Changes to a Minibinder Against Oceanobacillus FbpA

The target is the Fur-regulated basic protein FbpA from Oceanobacillus.

Target sequence: MNLRRTEQNLMLAVIKRNLEKGYVTEDQTRWLVQELQKMQDQLERQINHEEYLLEELQKRGWPEGIF

Starting minibinder: MSREERREILKKLKDAVEKDEKNLSEEELEEILEDIEEYEEIEEEGAEAILKKIEILRRIYEPFLENGISAEAAKLFQELLVDVLEEMSKIESS

This is the structural model for those sequences.
Amino acid sequence: MNLRRTEQNLMLAVIKRNLEKGYVTEDQTRWLVQELQKMQDQLERQINHEEYLLEELQKRGWPEGIF
Amino acid sequence: MSREERREILKKLKDAVEKDEKNLSEEELEEILEDIEEYEEIEEEGAEAILKKIEILRRIYEPFLENGISAEAAKLFQELLVDVLEEMSKIESS
């Protein structure tokens, strides 16, 4: 998996530990919101790709071996 | 987090925001409460639900960033941010 997922998991662990202690920081909140914005972009691209594939399948039918 | 835990966090966030008269105008408060209720109404799961949740949380964040909020509200908001990030991670894994 890529370096970004590893860094995300490390930062999440820190944030969750701080939340258990009742600590929050503006920097950590901003980081979370920025990560969510990146995930929003990722998910929109994935949905658009799936819509494209569904349109191609309506024209041609399911390719053999897709499952 | 469980659906019950999420409902509890949203209830506490509404209470915390309502008490935060020092930082939020009446107009900002009304908008944030409406966004929290919209978030609470999302019962489905999957990619479309996650997109709705992210959009709502980004709208709530704007007045929090500009004006500040209580420590209690900030903690509860972070818990929701972590919740959504973890939901997305489950989709990426499947």
């Amino acid at each position: 998996m890529n370096l970004r997922r590893t860094e995300q998991n490390l930062m999440l662990a820190v944030i969750k530990r701080n939340l258990e202690k009742g600590y929050v920081t503006e920097d950590q909140t901003r980081w979370l919101v920025q990560e969510l914005q990146k995930m929003q972009d990722q998910l929109e691209r994935q949905i658009n790709h799936e819509e494209y594939l569904l349109e191609e399948l309506q024209k041609r039918g399911w390719p053999e071996g897709i499952f | 987090m469980s659906r019950e835990e999420r409902r509890e966090i949203l209830k506490k966030l509404k209470d915390a925001v309502e008490k935060d008269e020092k930082n939020l105008s009446e107009e900002e408060l009304e908008e944030i409460l409406e966004d929290i209720e919209e978030y609470e109404e999302i019962e489905e799961e999957g990619a479309e639900a996650i997109l709705k949740k992210i959009e709502i949380l980004r709208r709530i964040y704007e007045p929090f960033l500009e004006n500040g909020i209580s420590a209690e509200a900030a903690k509860l908001f972070q818990e929701l941010l972590v919740d959504v990030l973890e939901e997305m991670s489950k989709i990426e894994s499947s």

All the structures and effects below are computed, with each predicted complex judged at its binding interface, and none of them has been measured.

1. Q: The starting design is the first running best. On helix 4 of the binder, K75→L/S89→D swaps a charged lysine for a greasy leucine and a small serine for an acid. What happens to the modelled interface? A: It deteriorates. In the running best, the binder's K75 packs against G22 and V24 of the target; L75 keeps G22, gives up V24 and reaches L19 instead. S89 has only marginal contact with the target, while D89 forms a salt bridge with the target's R5. That new charge pair is attractive on paper, yet it doesn't bring a net gain here, and the contacts don't clearly show why. The starting design remains the running best.

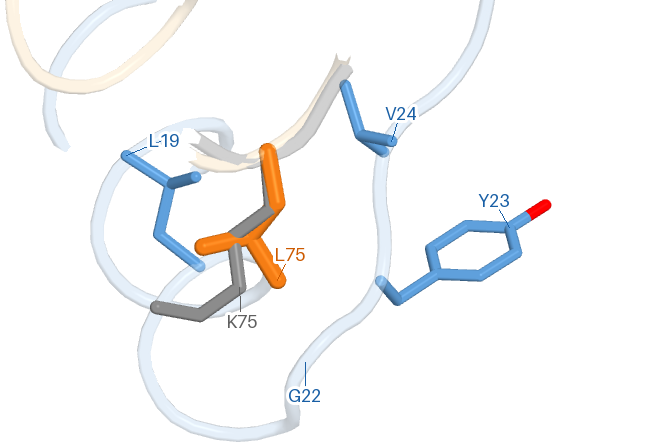
K75→L in close-up, with the old side chain gray, the new one orange and the target's L19, G22, Y23 and V24 blue. These views use one predicted model apiece and draw its polar contacts as dashes; the text counts only contacts that most of the models share.

2. Q: Two mild changes on helix 4 come next, E79→D/L85→M. One shortens an acid and the other trades one hydrophobic side chain for another. Does the binder tolerate them? A: This mutant is a poorer predicted binder. In the running best, E79 packs on the target's L19, and L85 sits against Q8, L12 and L36. The mutant's structure isn't predicted confidently enough to read its new contacts. The shorter D79 may reach L19 less well, but the two changes can't be separated. The running best is unchanged.

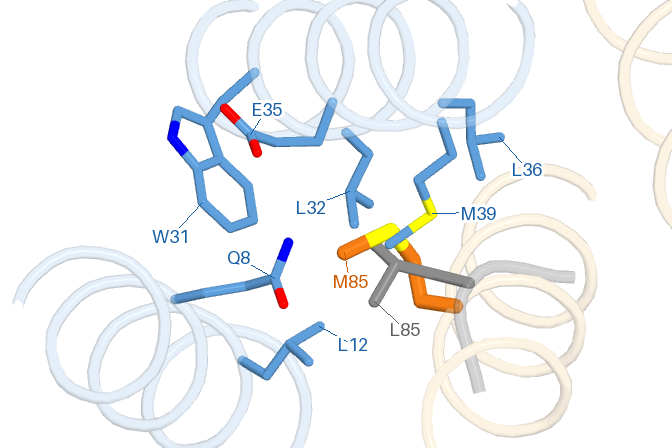
L85→M beside target residues Q8, L12, W31, L32, E35, L36 and M39.

3. Q: Position 85 changes again, this time to a large aromatic ring, with a helix 3 partner: L57→M/L85→F. Does more bulk help? A: The predicted effect is close to neutral. F85 still touches the target's Q8, L12 and L36 and spreads onto W31, L32, E35 and M39. Meanwhile the binder's V82 loses L32 and V84 loses L36. Position 57 has little to do with the target either before or after. The larger ring probably gains surface at its neighbors' expense, which would leave the balance level. The running best stays.

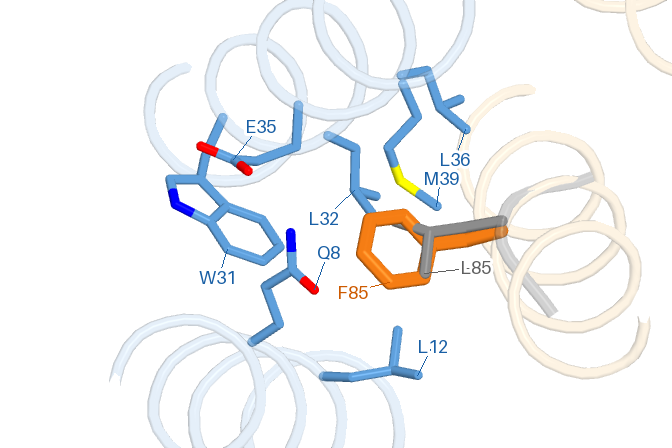
L85→F beside target residues Q8, L12, W31, L32, E35, L36 and M39.

4. Q: L51→S/L81→Y alters two leucines on neighboring helices. L51, on helix 3, becomes small and polar; L81, on helix 4, becomes a bulkier ring with a hydroxyl. How does the mutant fare? A: The modelled interface deteriorates greatly. In the running best, L51 packs on the target's Q40, L43 and E44, and L81 packs on L32, V33 and L36. Neither new side chain can be placed with confidence. Serine offers much less hydrophobic surface than leucine, which may be part of the loss, though the pair doesn't show which change costs more. The running best is kept.

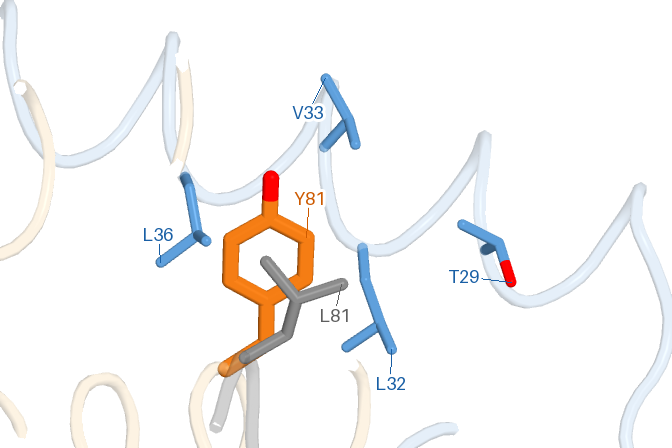
L81→Y beside target residues T29, L32, V33 and L36.

5. Q: In Y61→R/L81→G, an aromatic residue on helix 3 becomes a positive charge, and L81 on helix 4 loses its side chain altogether. Can the interface absorb both? A: No; this is a far poorer predicted binder. Y61 packs on the target's T29 and V33 in the running best, and L81 on L32, V33 and L36. The mutant's contacts are too uncertain to read. Glycine has no side chain to fill leucine's place, a likely contributor, but R61 may matter too. The running best doesn't change.

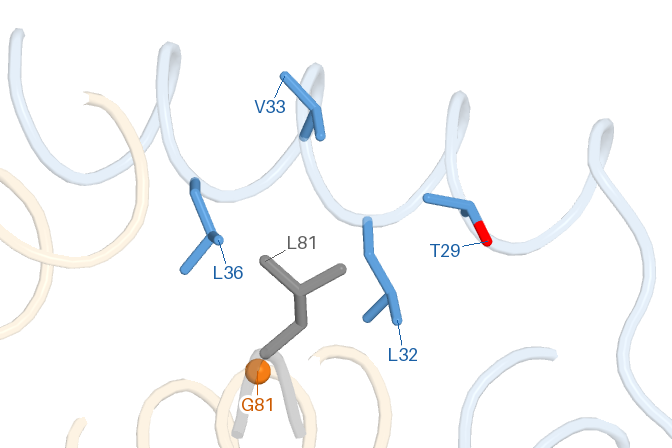
L81→G beside target residues T29, L32, V33 and L36.

6. Q: A74→L/Q78→S works in opposite directions along helix 4, enlarging a small hydrophobic residue and shortening a long polar one. What is the combined effect? A: The predicted effect is strongly positive. A74 has only slight contact with the target's V24, whereas L74 packs on V24, E26 and T29. Q78 packs on L19, V24 and L32 and hydrogen-bonds to T29 and to the backbone of T25; S78 keeps V24 and the bond to T29. Contacts from the binder's K75 to V24 and L85 to Q8 also go. The added hydrophobic surface of L74 may outweigh these losses, but the two changes are untested apart. This mutant becomes the running best, so L74 and S78 carry forward.

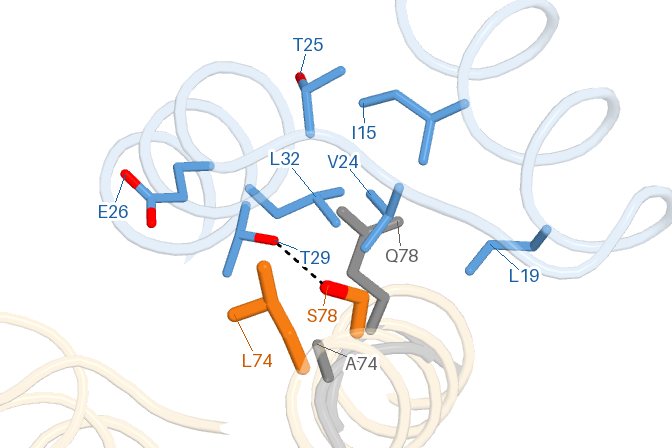
A74→L and Q78→S beside target residues I15, L19, V24, T25, E26, T29 and L32.

7. Q: L51→I/L81→F keeps both positions hydrophobic. The first change only rearranges the side chain's branching, while the second adds a ring. Is staying hydrophobic enough? A: Apparently not, since the modelled interface is far worse. I51 keeps the target's L43 and E44 but loses Q40. F81 holds L32, V33 and L36 and adds T29, a residue the binder's F77 no longer touches. The binder's E55 also comes near the target's E44, and both are negative. Most contacts survive, so they don't account for so large a drop. The running best stands.

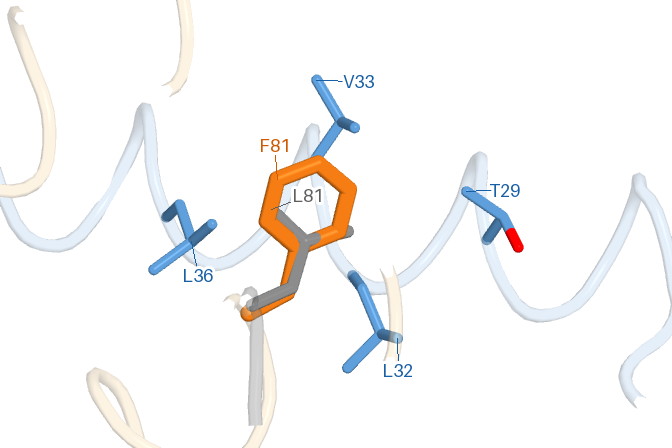
L81→F beside target residues T29, L32, V33 and L36.

8. Q: K75→Y/F77→K moves a positive charge along helix 4: a lysine becomes aromatic and a nearby phenylalanine becomes lysine. Does the exchange work? A: The mutant is a much poorer predicted binder. In the running best, K75 packs on the target's L19 and G22, and F77 on T29. Neither replacement settles into a reliable predicted position. Lysine's charge is a poor substitute for phenylalanine's hydrophobic ring, a plausible part of the cost, although K75→Y could share it. The running best is retained.

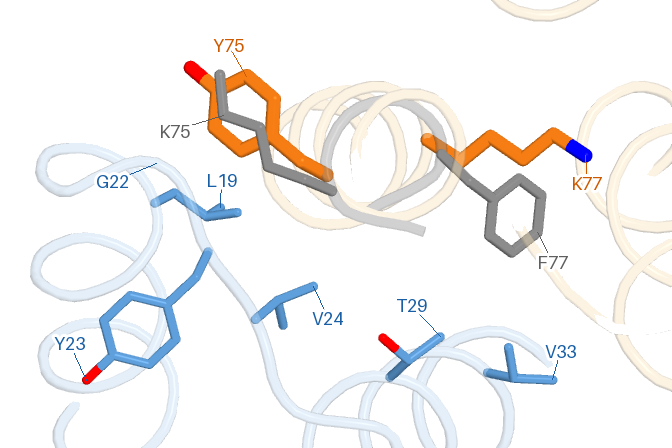
K75→Y and F77→K beside target residues L19, G22, Y23, V24, T29 and V33.

9. Q: On helix 3, R58→K/Y61→D keeps the positive charge at one position and puts a negative one in place of an aromatic ring at the other. What is the result? A: There is no clear change in the predicted interface. R58 packs on the target's Q37 and hydrogen-bonds to Q40; K58 hydrogen-bonds to both. Y61 packs on T29 and V33, while D61 keeps V33, drops T29 and forms a salt bridge with the target's R30. The binder's L65 now packs on R30 too. Contacts are exchanged rather than simply lost, which may explain the even result. The running best stays.

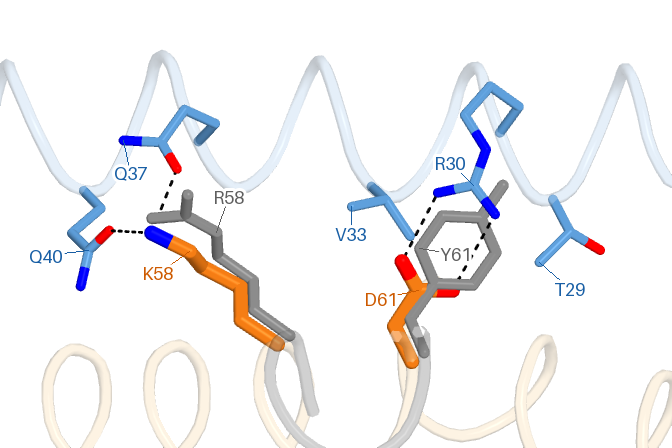
R58→K and Y61→D beside target residues T29, R30, V33, Q37 and Q40.

10. Q: The same two helix 3 positions now take a different pair, R58→I/Y61→K. One loses its charge and the other gains a positive one. Is this mutant better or worse? A: Neither, as the prediction is again about level. I58 still packs on the target's Q37 but no longer hydrogen-bonds to Q40. K61 keeps V33 and loses T29. The binder's L65 picks up T29, and its backbone hydrogen-bonds to R30, while E55 comes near the like-charged E44 of the target. Gains elsewhere may roughly cover the losses. The running best is unchanged.

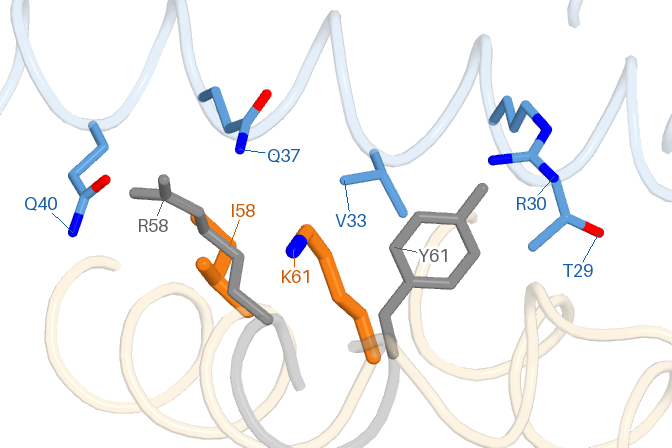
R58→I and Y61→K beside target residues T29, R30, V33, Q37 and Q40.

11. Q: E48→D/L81→E pairs a conservative shortening on helix 3 with a negative charge in place of the helix 4 leucine. How much does it matter? A: A great deal: the modelled interface deteriorates sharply. E81 still touches the target's L32 and L36 but loses V33. Position 48 has only faint contact with I47 before and after. The binder's L74 also loses E26 and F77 loses T29, while I54 gains M39. A charge is a poor match for these hydrophobic target residues, so E81 is the likelier culprit, though it isn't tested alone. The running best is kept.

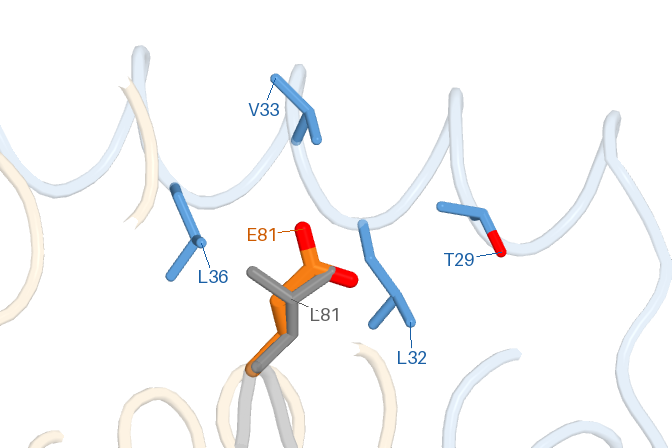
L81→E beside target residues T29, L32, V33 and L36.

12. Q: K75→S/S78→I, on helix 4, shortens a lysine to serine and turns the serine at 78 into a branched hydrophobic residue. Does the new grease help? A: No, the predicted effect is strongly negative. In the running best, K75 packs on the target's L19 and G22, while S78 packs on V24 and hydrogen-bonds to T29. The mutant's own contacts can't be read reliably. Isoleucine's side chain can't make that hydrogen bond, one possible reason, but the loss of K75 is mixed in. The running best holds.

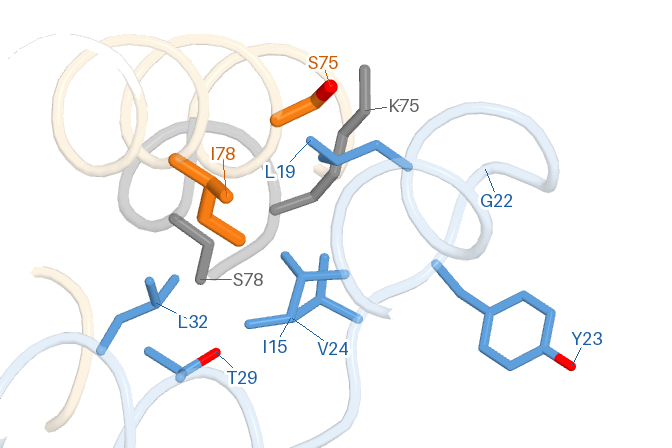
K75→S and S78→I beside target residues I15, L19, G22, Y23, V24, T29 and L32.

13. Q: L51→V/S78→F trims a helix 3 leucine slightly and places a large ring at position 78 on helix 4. What does the prediction say? A: This is a far poorer predicted binder. L51 packs on the target's Q40, L43 and E44 in the running best, and S78 combines packing on V24 with its hydrogen bond to T29. No trustworthy placement emerges for either replacement. Phenylalanine is much larger than serine and can't replace its hydrogen bond, which may contribute; V51 remains a second suspect. The running best doesn't move.

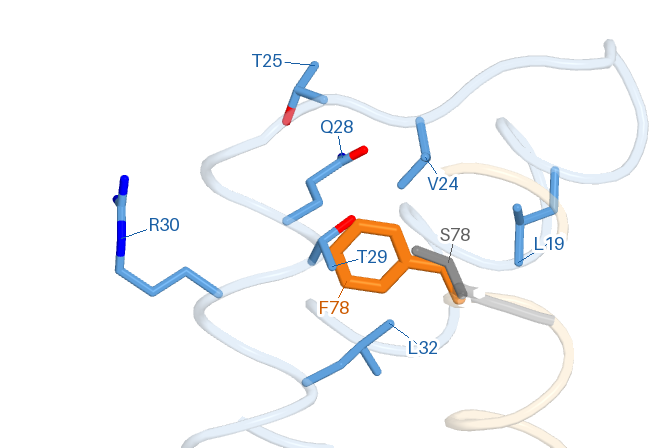
S78→F laid onto the earlier design's pose, beside target residues L19, V24, T25, Q28, T29, R30 and L32.

14. Q: I54→A/E92→L shrinks a hydrophobic residue on helix 3 and replaces an acid near the end of helix 4 with leucine. Which way does the interface go? A: It improves in the model. A54 still packs on the target's L36 and Q40. E92 has little contact with Q42, whereas L92 packs on Q42 and L43. Around them, the binder's A47 gains I47, L85 gains L32 and M88 gains Q40, while I50 loses L43, L81 loses L36 and V82 loses L12. The hydrophobic contact from L92 plausibly helps, but its share can't be separated from that of A54. This mutant is now the running best, carrying A54 and L92 forward with L74 and S78.

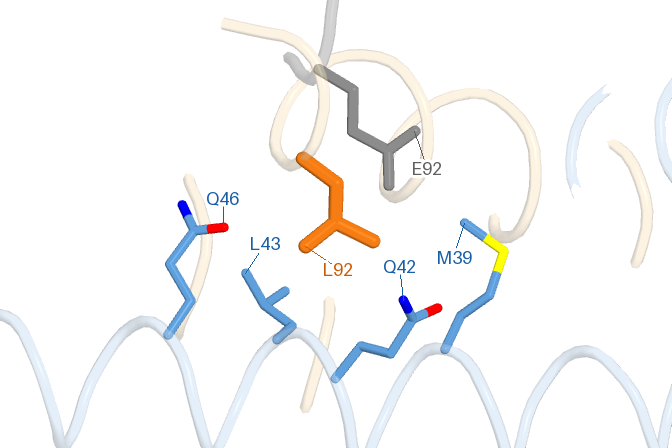
E92→L beside target residues M39, Q42, L43 and Q46.

15. Q: R58→K/S89→D revisits two earlier changes together, one on helix 3 and one on helix 4, in the new running best. Do they add anything? A: No clear difference is predicted. R58 packs on the target's L36 and Q37; K58 keeps Q37 and hydrogen-bonds to Q37 and Q40, but loses L36. D89 again forms a salt bridge with the target's R5. The binder's E55 gains a hydrogen bond to Q40 and L92 gains M39, while A54 loses Q40. Keeping a positive charge at 58 may make that swap easy to tolerate. The running best stays.

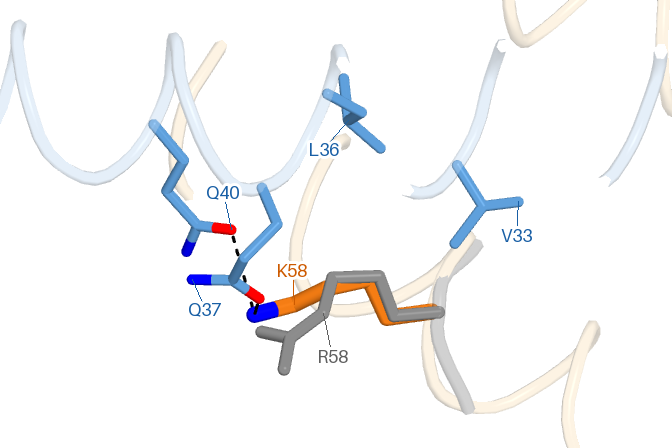
R58→K beside target residues V33, L36, Q37 and Q40.

16. Q: R58→M/Y61→L makes both helix 3 positions hydrophobic and uncharged, without a ring. Is that an advantage? A: The mutant is a poorer predicted binder. M58 keeps the target's Q37 and trades L36 for V33. Y61 packs on T29 and V33, but L61 has only weak contact with V33. The binder's F77 loses T29 as well, although V82 gains L12 and L92 gains M39. The weakened contact around T29 and V33 may be responsible, but the pair leaves the blame shared. The running best is retained.

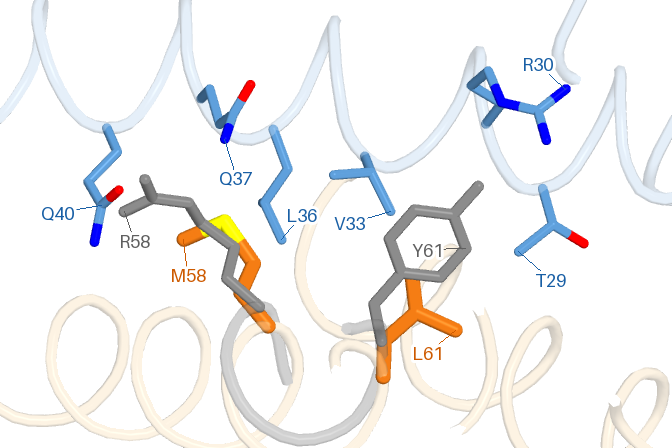
R58→M and Y61→L beside target residues T29, R30, V33, L36, Q37 and Q40.

17. Q: R58→W/S93→Q puts a large aromatic ring on helix 3 and a longer polar side chain near the end of helix 4. Does the extra size pay? A: The modelled interface deteriorates. W58 packs on the target's V33 and Q37 and hydrogen-bonds to Q40, but loses L36. S93 hydrogen-bonds to the target's R5; Q93 packs on R5 without that bond. Losing it may cost something, yet W58 makes reasonable contacts of its own, so the cause stays open. The running best is unchanged.

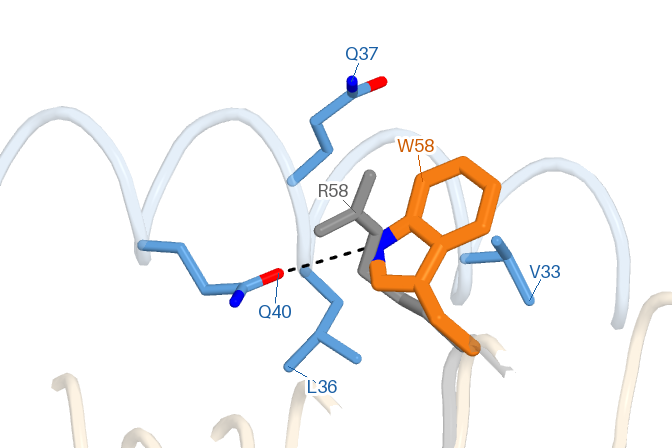
R58→W beside target residues V33, L36, Q37 and Q40.

18. Q: E55→D/S93→K shortens an acid on helix 3 and sets a positive charge on helix 4 near the target's R5. Does the mutant gain or lose? A: Neither to any clear degree. E55 has marginal contact with the target's Q40, while D55 hydrogen-bonds to it. S93 gives up its hydrogen bond to R5, and K93 packs against R5 despite the like charge. The new bond from D55 may offset that unfavorable pairing. The running best keeps E55 and S93.

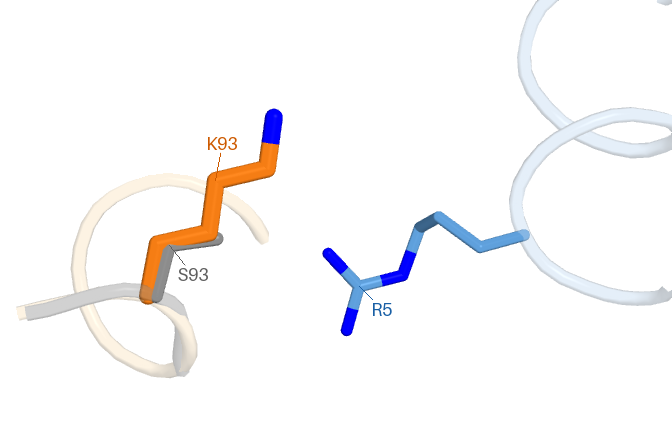
S93→K beside target residue R5.

The overall best is therefore the starting design with I54→A, A74→L, Q78→S and E92→L, and it is predicted to be a far better binder than the start.

Final design: MSREERREILKKLKDAVEKDEKNLSEEELEEILEDIEEYEEIEEEGAEAILKKAEILRRIYEPFLENGISAEALKLFSELLVDVLEEMSKILSS

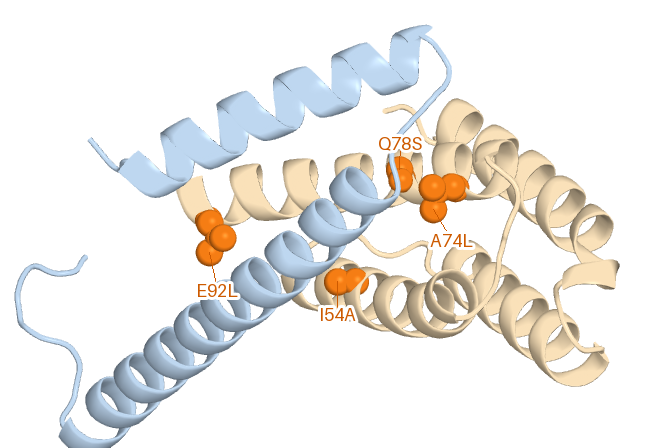
The whole final complex, with the target pale blue, the binder pale orange and the side chains that differ from the start shown as orange spheres.

What does this target want from a binder? The predictions favor a hydrophobic face on helices 3 and 4. Leucine at position 81, against the target's L32 and V33, has the most consistent support: tyrosine, glycine, phenylalanine and glutamate all appear in far poorer mutants, though always beside another change. L51, facing Q40, L43 and E44, looks similarly demanding, since serine, isoleucine and valine all accompany large losses. At 85, leucine suits the hydrophobic groove and phenylalanine seems tolerable.

Near the target's V24 and T29, the favored combination is leucine at 74 with small, polar serine at 78; isoleucine or phenylalanine at 78 appears only in far poorer mutants. Lysine at 75 and phenylalanine at 77 look worth keeping. Near Q42 and L43, leucine at 92 is favored together with alanine at 54, with the credit still shared.

The edge at 58 and 61 is more forgiving. Lysine at 58 is tolerated, whereas methionine and tryptophan there occur in poorer mutants. Position 61 accepts aspartate or lysine in some pairings, but leucine and arginine appear in losing ones. Near R5, an acid at 89 forms a salt bridge without a visible gain. Overall, the predictions advise against putting charge or lost bulk at 81, crowding 78, or counting on a new contact to be a net benefit.